Biochemist: The target is a bacterial ATP phosphoribosyltransferase, with this sequence: MEIMYLRNSDIPQYLEDGVVDIAIVGENLLLEKQKNIEIIQKLGFSKCRVSLAIPKEIETDDIGYFQGKRIATSYPNTLNSFLLKNKISADIHVISGSVEIAPNIGLADGICDIVSSGSTLFKNGLRETITILKSEAVLAKTPLLSNDKQSILEKFLFRIQSVLRAKKF

The starting nanobody, numbered sequentially along the chain rather than by an antibody scheme, is: QVQLAESGGGLVQPGGSLRLSCSASGGIDSPYWMGWYRQAPGKQRELVASIYDGGFDLTNYADSVKGRFTISRDNVEKRVYLEMNNLKPEDTAVYYCNATLDGRSYWGQGTQVTVSS

Structure prediction before any mutation:
Amino acid sequence: MEIMYLRNSDIPQYLEDGVVDIAIVGENLLLEKQKNIEIIQKLGFSKCRVSLAIPKEIETDDIGYFQGKRIATSYPNTLNSFLLKNKISADIHVISGSVEIAPNIGLADGICDIVSSGSTLFKNGLRETITILKSEAVLAKTPLLSNDKQSILEKFLFRIQSVLRAKKF
Amino acid sequence: QVQLAESGGGLVQPGGSLRLSCSASGGIDSPYWMGWYRQAPGKQRELVASIYDGGFDLTNYADSVKGRFTISRDNVEKRVYLEMNNLKPEDTAVYYCNATLDGRSYWGQGTQVTVSS
């Protein structure tokens, strides 16, 4: 068994291409990258949620609020899937950092972002309104896994339920 | 023992449509990940489409089938469907249903899909 140290954002592509056989990765990242990759085990740690948030003075929790609005996010594919399922038409503004400041500087009417404690939202005058996706660390495997490696993986899975995550170093 | 059963395969002309169904029995309860694989003669098995329960159904597709195939799930009937439209000869394969729950992977016996004049 060989351990590779990779940037989190690269893991879904490496799984799809068979460069790595298995990985521990955030559920939200795997789904956002839209790679056709098997998720084999939820691991129960690194829990967070992908949520919509709006300025705190806006007092509605109705999803209809977002109709015709501008939403800033680092998770455009997850957001778009949610909006389409709920028949909401909104402008998605993709931002690769500091998404929480967009409403305060007039770039967006709300955001879609990862929320853990909610403290970053409060500091920026935002409140969480709708959870799109709950996320945790998952074990995922390449679609290209050979049969002999599959047998090794099955033995390893007995032990992985007590071993909790990929290390990035 | 857990068993998956596929149905809906058959012979169809190019441009036609088929709907595959997969049902589970024998103790598997609400798998959070399900997928359809296919294997053509002399080729590796490939993942065609997958569906994941992340609070709502999240779907992914192989590039070769995007826009033509649709995966869906019925949690009440515990079935997974693959709607295949605009079928092409290169879609000819044995199609396998796959379900994963708590690190265990379950496979059906496969259903033949043949696209030919």

Where does it sit?

Structural biologist: Along the target's strand from E38 to K42, the preceding loop from Q34 to I37, and a helix carrying E27 and L31. The site mixes hydrophobic and charged side chains with exposed backbone. The nanobody meets it with all three CDRs and its framework, where Y37 hydrogen-bonds to target E38, and L47 and N60 lie against target N36. All the structures and binding changes here are calculated, and only experiments could confirm them.

Biochemist: What happens with S50Y and F56V together in CDR2?

Structural biologist: Binder S50 hydrogen-bonds to target N36, while F56 rests on target F82, K85 and I132. Predicted affinity falls sharply, and the mutant has no reliable pose. Tyrosine may crowd the serine's place, or valine may be too short to replace the ring; the pair doesn't separate these possibilities.

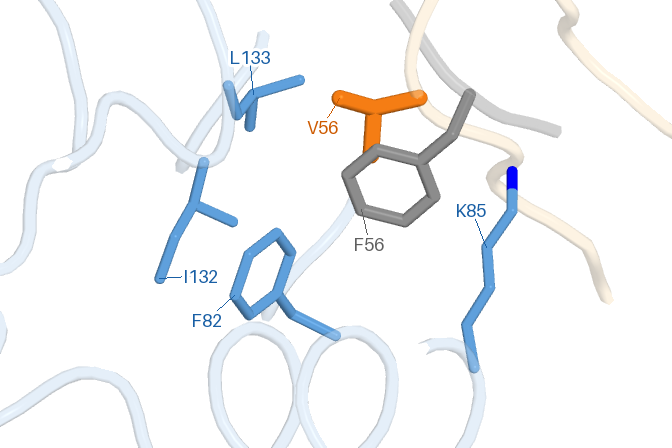
F56V laid onto the earlier pose near target F82, K85, I132 and L133, with the old side chain gray, the new one orange and target residues blue. In every panel, a dashed line is a polar contact in that particular model; the text follows the consensus of the predictions, so the two can differ.

Biochemist: And D53S, in the same loop?

Structural biologist: Binder D53 only grazes target K42. The mutant shows a large fall in predicted affinity, with no dependable placement. So faint a contact doesn't explain that, though the aspartate might shape CDR2 or offer a helpful negative charge near the lysine.

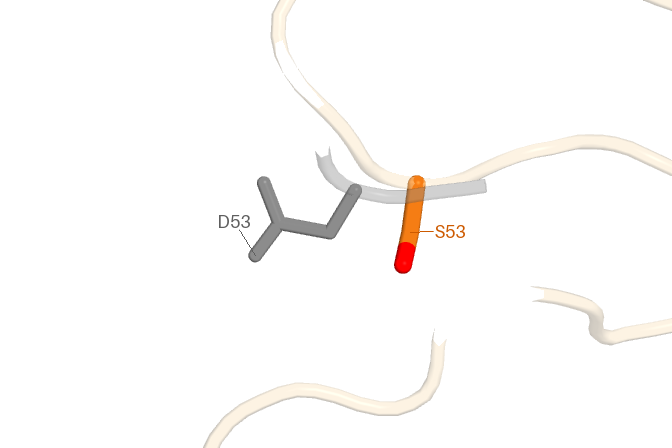
D53S, with no target residue close enough to be drawn.

Biochemist: What does W33R do in CDR1?

Structural biologist: Binder W33 lies against target E38 and I39. With arginine, predicted affinity drops steeply and the pose is uncertain. Arginine could in principle pair with the glutamate, but it probably cannot replace the broad, rigid ring covering the strand.

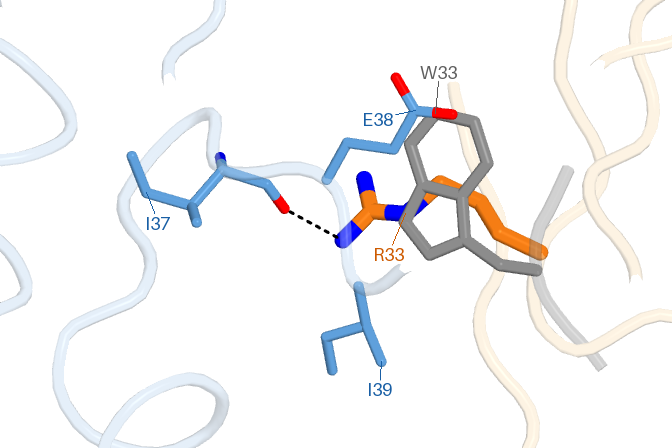
W33R beside target I37, E38 and I39.

Biochemist: How about Y52H?

Structural biologist: Y52, in the binder's CDR2, hydrogen-bonds to target E27 and packs against it, L31, I39 and K42. Predicted affinity falls a long way, and no convincing pose emerges. Histidine is aromatic but shorter, so it may be unable to cover that patch and reach the glutamate.

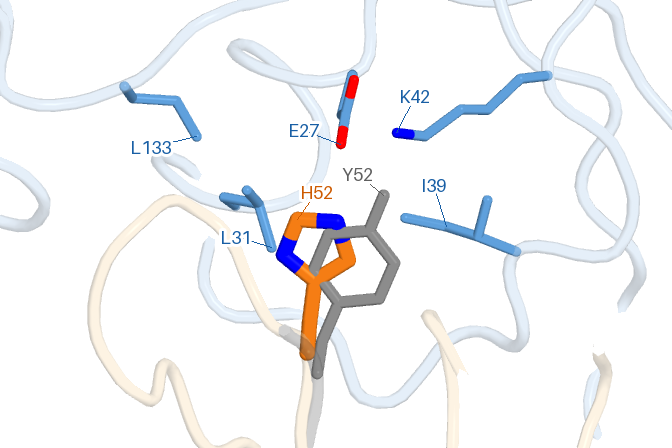
Y52H among target E27, L31, I39, K42 and L133.

Biochemist: Over in CDR3, what about S105N?

Structural biologist: Binder S105 just brushes target E38. This substitution brings a steep fall in predicted affinity and leaves the placement unresolved. The contacts offer no clear explanation.

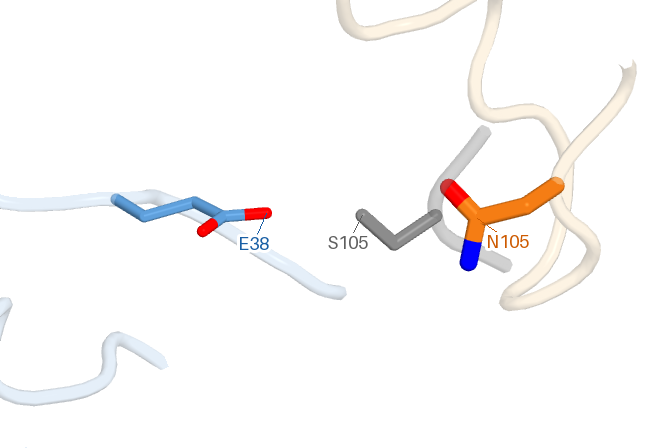
S105N near target E38.

Biochemist: Suppose CDR1 takes both Y32D and W33H?

Structural biologist: Binder Y32 hydrogen-bonds to the backbone of target I40 and leans on I40 and K42, while W33 covers E38 and I39. Predicted affinity falls heavily, without a trustworthy pose. Shrinking both aromatics likely strips cover from the strand. Losing W33 could suffice, given W33R, so this says little about Y32D alone.

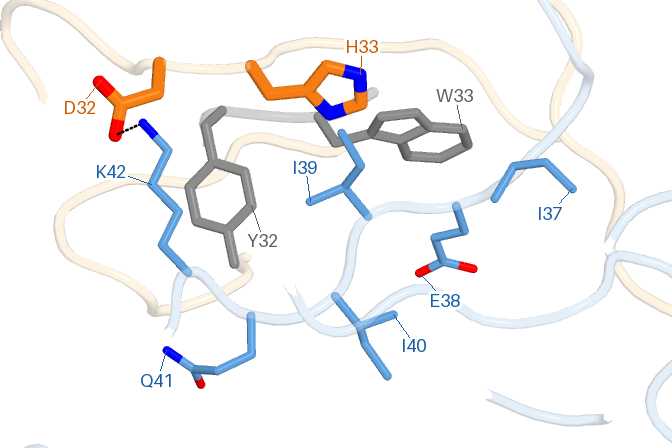
Y32D and W33H along target I37 to K42.

Biochemist: What comes of G54V with G103A?

Structural biologist: Binder G54, in CDR2, lightly touches target I132, L133 and K134. G103, in CDR3, makes a backbone-to-backbone hydrogen bond with target I40, and its backbone also bonds to Q41. The fall in predicted affinity is large, and the mutant cannot be placed with confidence. Branched valine may be too bulky, or alanine may disturb the close approach of CDR3; neither is isolated here.

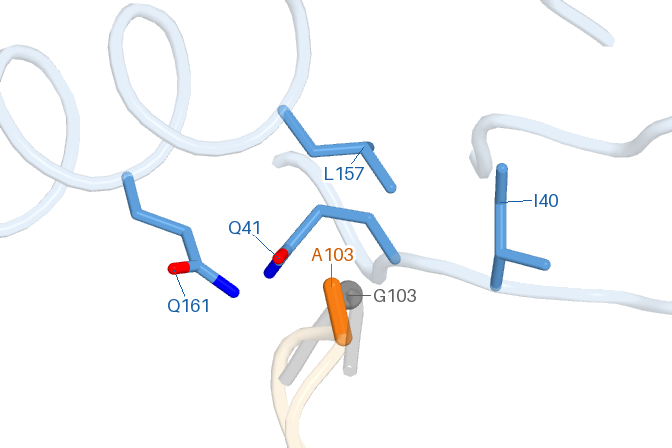
G103A near target I40, Q41, L157 and Q161.

Biochemist: And G103D by itself?

Structural biologist: That replaces the same glycine, whose backbone meets target I40 and Q41. Predicted affinity falls far below the running best, again with an unreliable pose. Glycine permits tight approaches and unusual backbone angles, so a side chain here may be hard to accommodate, which would also fit the mutant containing G103A.

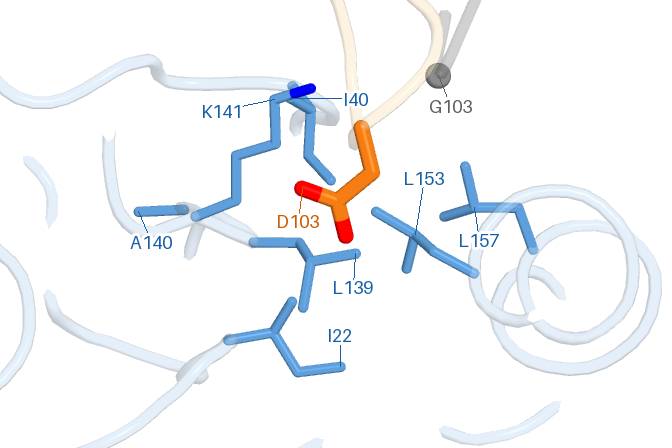
G103D laid onto the earlier pose, with target residues including I40, K141, L153 and L157.

Biochemist: How does D53N fare alongside F56H?

Structural biologist: Binder D53 skims target K42, and F56 contacts F82, K85 and I132. Predicted affinity is down substantially, with no settled pose. Asparagine removes the charge, as serine did, and histidine makes the ring more polar. Either could be responsible.

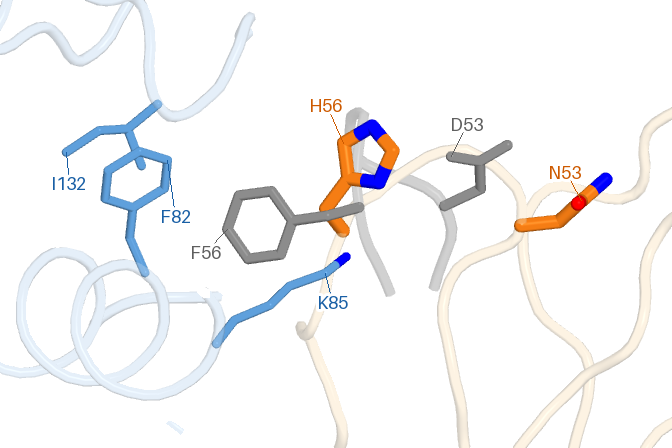
F56H, from the mutant also carrying D53N, laid onto the earlier pose near target F82, K85 and I132.

Biochemist: What if the substitution is Y52L?

Structural biologist: It replaces the tyrosine that bonds to target E27 and covers L31, I39 and K42. Predicted affinity falls, though less than with histidine, and the pose remains doubtful. Leucine suits hydrophobic neighbours but has no hydroxyl for E27, which may account for some of the loss.

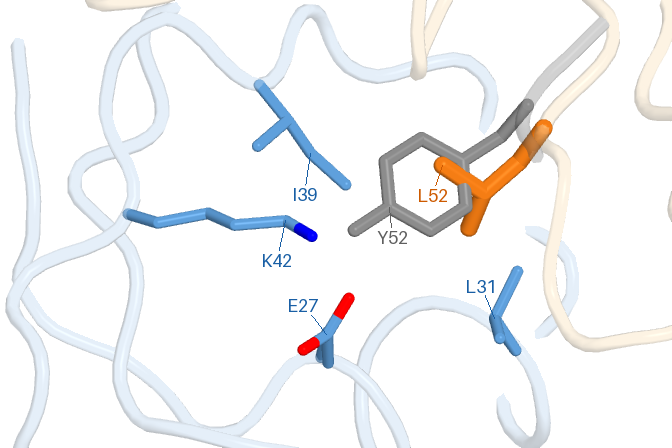
Y52L among target E27, L31, I39 and K42.

Biochemist: And Y52E combined with N98H?

Structural biologist: Besides that tyrosine, this changes binder N98 in CDR3, which has only a marginal contact with target E38. There is a clear fall in predicted affinity, and no secure placement. Glutamate loses the ring and could repel target E27. The share due to N98H is unknown, and the contacts don't explain why this fares less badly than Y52H.

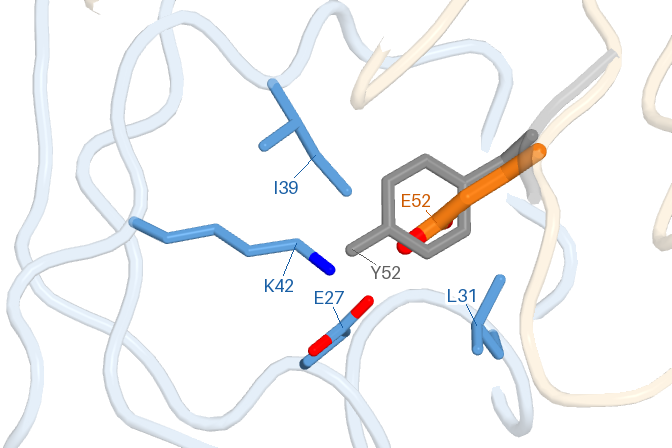
Y52E among target E27, L31, I39 and K42.

Biochemist: What about Y52S with S105A?

Structural biologist: Binder Y52 spans the patch from target E27 to K42, whereas S105 scarcely meets E38. Predicted affinity falls markedly, and the pose is undetermined. Serine keeps a hydroxyl but probably holds it too far from E27, with no ring for packing. S105A may contribute too. The starting design is still the running best.

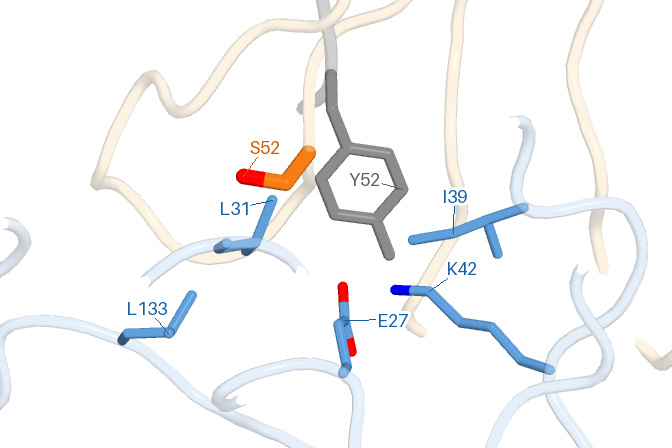
Y52S with target E27, L31, I39, K42 and L133.

Biochemist: What does G54A do alone?

Structural biologist: It adds a methyl group to the binder glycine that skirts target I132, L133 and K134. Predicted affinity rises sharply, making this the running best. A54 itself only grazes target E27, L31 and L133, but contacts change elsewhere. Binder W33 gains a hydrogen bond to the backbone of target I37, and framework Y37 and L47 now touch target P143, while G103 loses its backbone bond with I40.

Alanine may restrict CDR2 and help the whole nanobody seat better, since its own contacts seem too light to explain the gain. The earlier valine was bulkier and came with G103A, so the two outcomes are compatible.

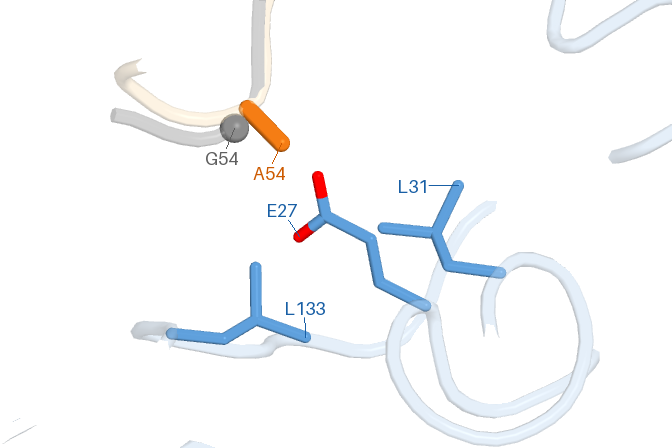
G54A near target E27, L31 and L133.

Biochemist: With A54 carried forward, what do Y32Q and T100N do?

Structural biologist: In the running best, binder Y32 hydrogen-bonds to the backbone of target I40 and K42 and packs against both, while T100, in CDR3, rests on I40. Predicted affinity rises plainly, and both substitutions are kept. Q32 retains just the packing on K42. N100 still touches I40 and adds hydrogen bonds to target E38 and the backbone of I39, and binder Y37 now packs against E38.

An amide can both donate and accept hydrogen bonds, which suits an exposed strand. The asparagine's bonds may outweigh those the tyrosine made, but neither substitution appears alone, so the gain belongs to the pair.

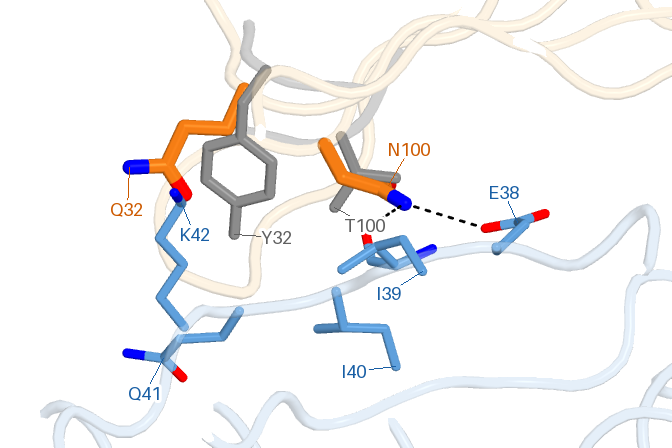
Y32Q and T100N along target E38 to K42.

Biochemist: On that background, what about Y52W?

Structural biologist: Binder Y52 here bonds to target E27 and packs against E27, I39 and K42. Predicted affinity falls steeply, so the tyrosine stays. The pose shifts, with W52 lying on target L31, I37 and I39 and making no bond to E27. Binder F56 picks up target S81, F82 and K85, but Q32 leaves K42, and W33 loses both its bond to I37 and its packing on E38. The larger ring seems to find hydrophobic partners at the cost of displacing CDR1.

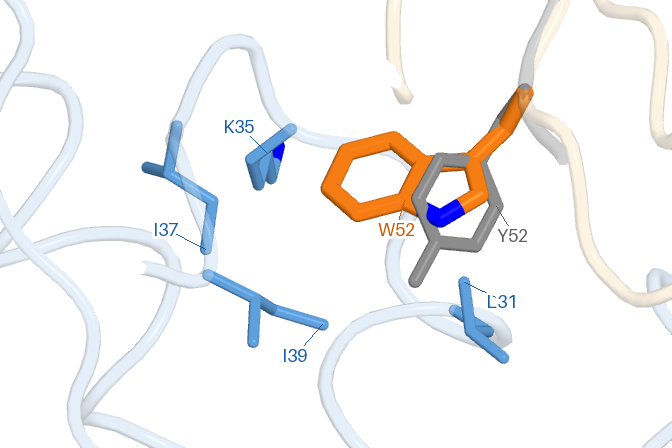
Y52W with target L31, K35, I37 and I39, the old binder laid onto the new pose.

Biochemist: Which design is best overall?

Structural biologist: The one carrying G54A, Y32Q and T100N. Its predicted affinity is far above the start's, and its interface is modelled with confidence. Its sequence is: QVQLAESGGGLVQPGGSLRLSCSASGGIDSPQWMGWYRQAPGKQRELVASIYDAGFDLTNYADSVKGRFTISRDNVEKRVYLEMNNLKPEDTAVYYCNANLDGRSYWGQGTQVTVSS

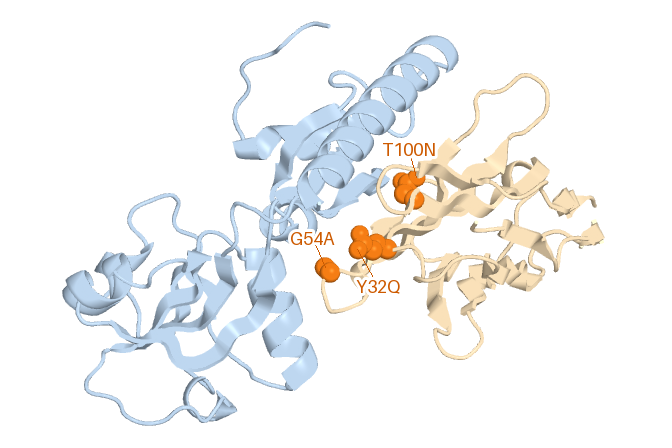
The final complex, with the target pale blue, the binder pale orange and side chains that differ from the start as orange spheres.

Biochemist: So what does this target want from a binder?

Structural biologist: The predictions favor ring packing combined with well-placed hydrogen bonds. Binder Y52 reaches target E27 while covering I39 and K42, and W33 covers E38 and I39 while bonding to the backbone of I37. They also favor a small alanine at binder position 54 and, as a pair, the amides Q32 and N100 along the strand.

Around that core, binder Y37 bonds to target E38, S50 and the L47 backbone bond to N36, and N60 lies along the same loop. Hydrophobic F56 and L58 meet target L31, with L133 and L30 as their other respective partners. These roles rest mainly on modelled contacts.

The predictions argue against trading Y52 for smaller, acidic or bulkier residues, or W33 for arginine. In the starting design they also disfavor aspartate at G103, serine at D53 and asparagine at S105, so even a lightly touching residue is not necessarily free to change.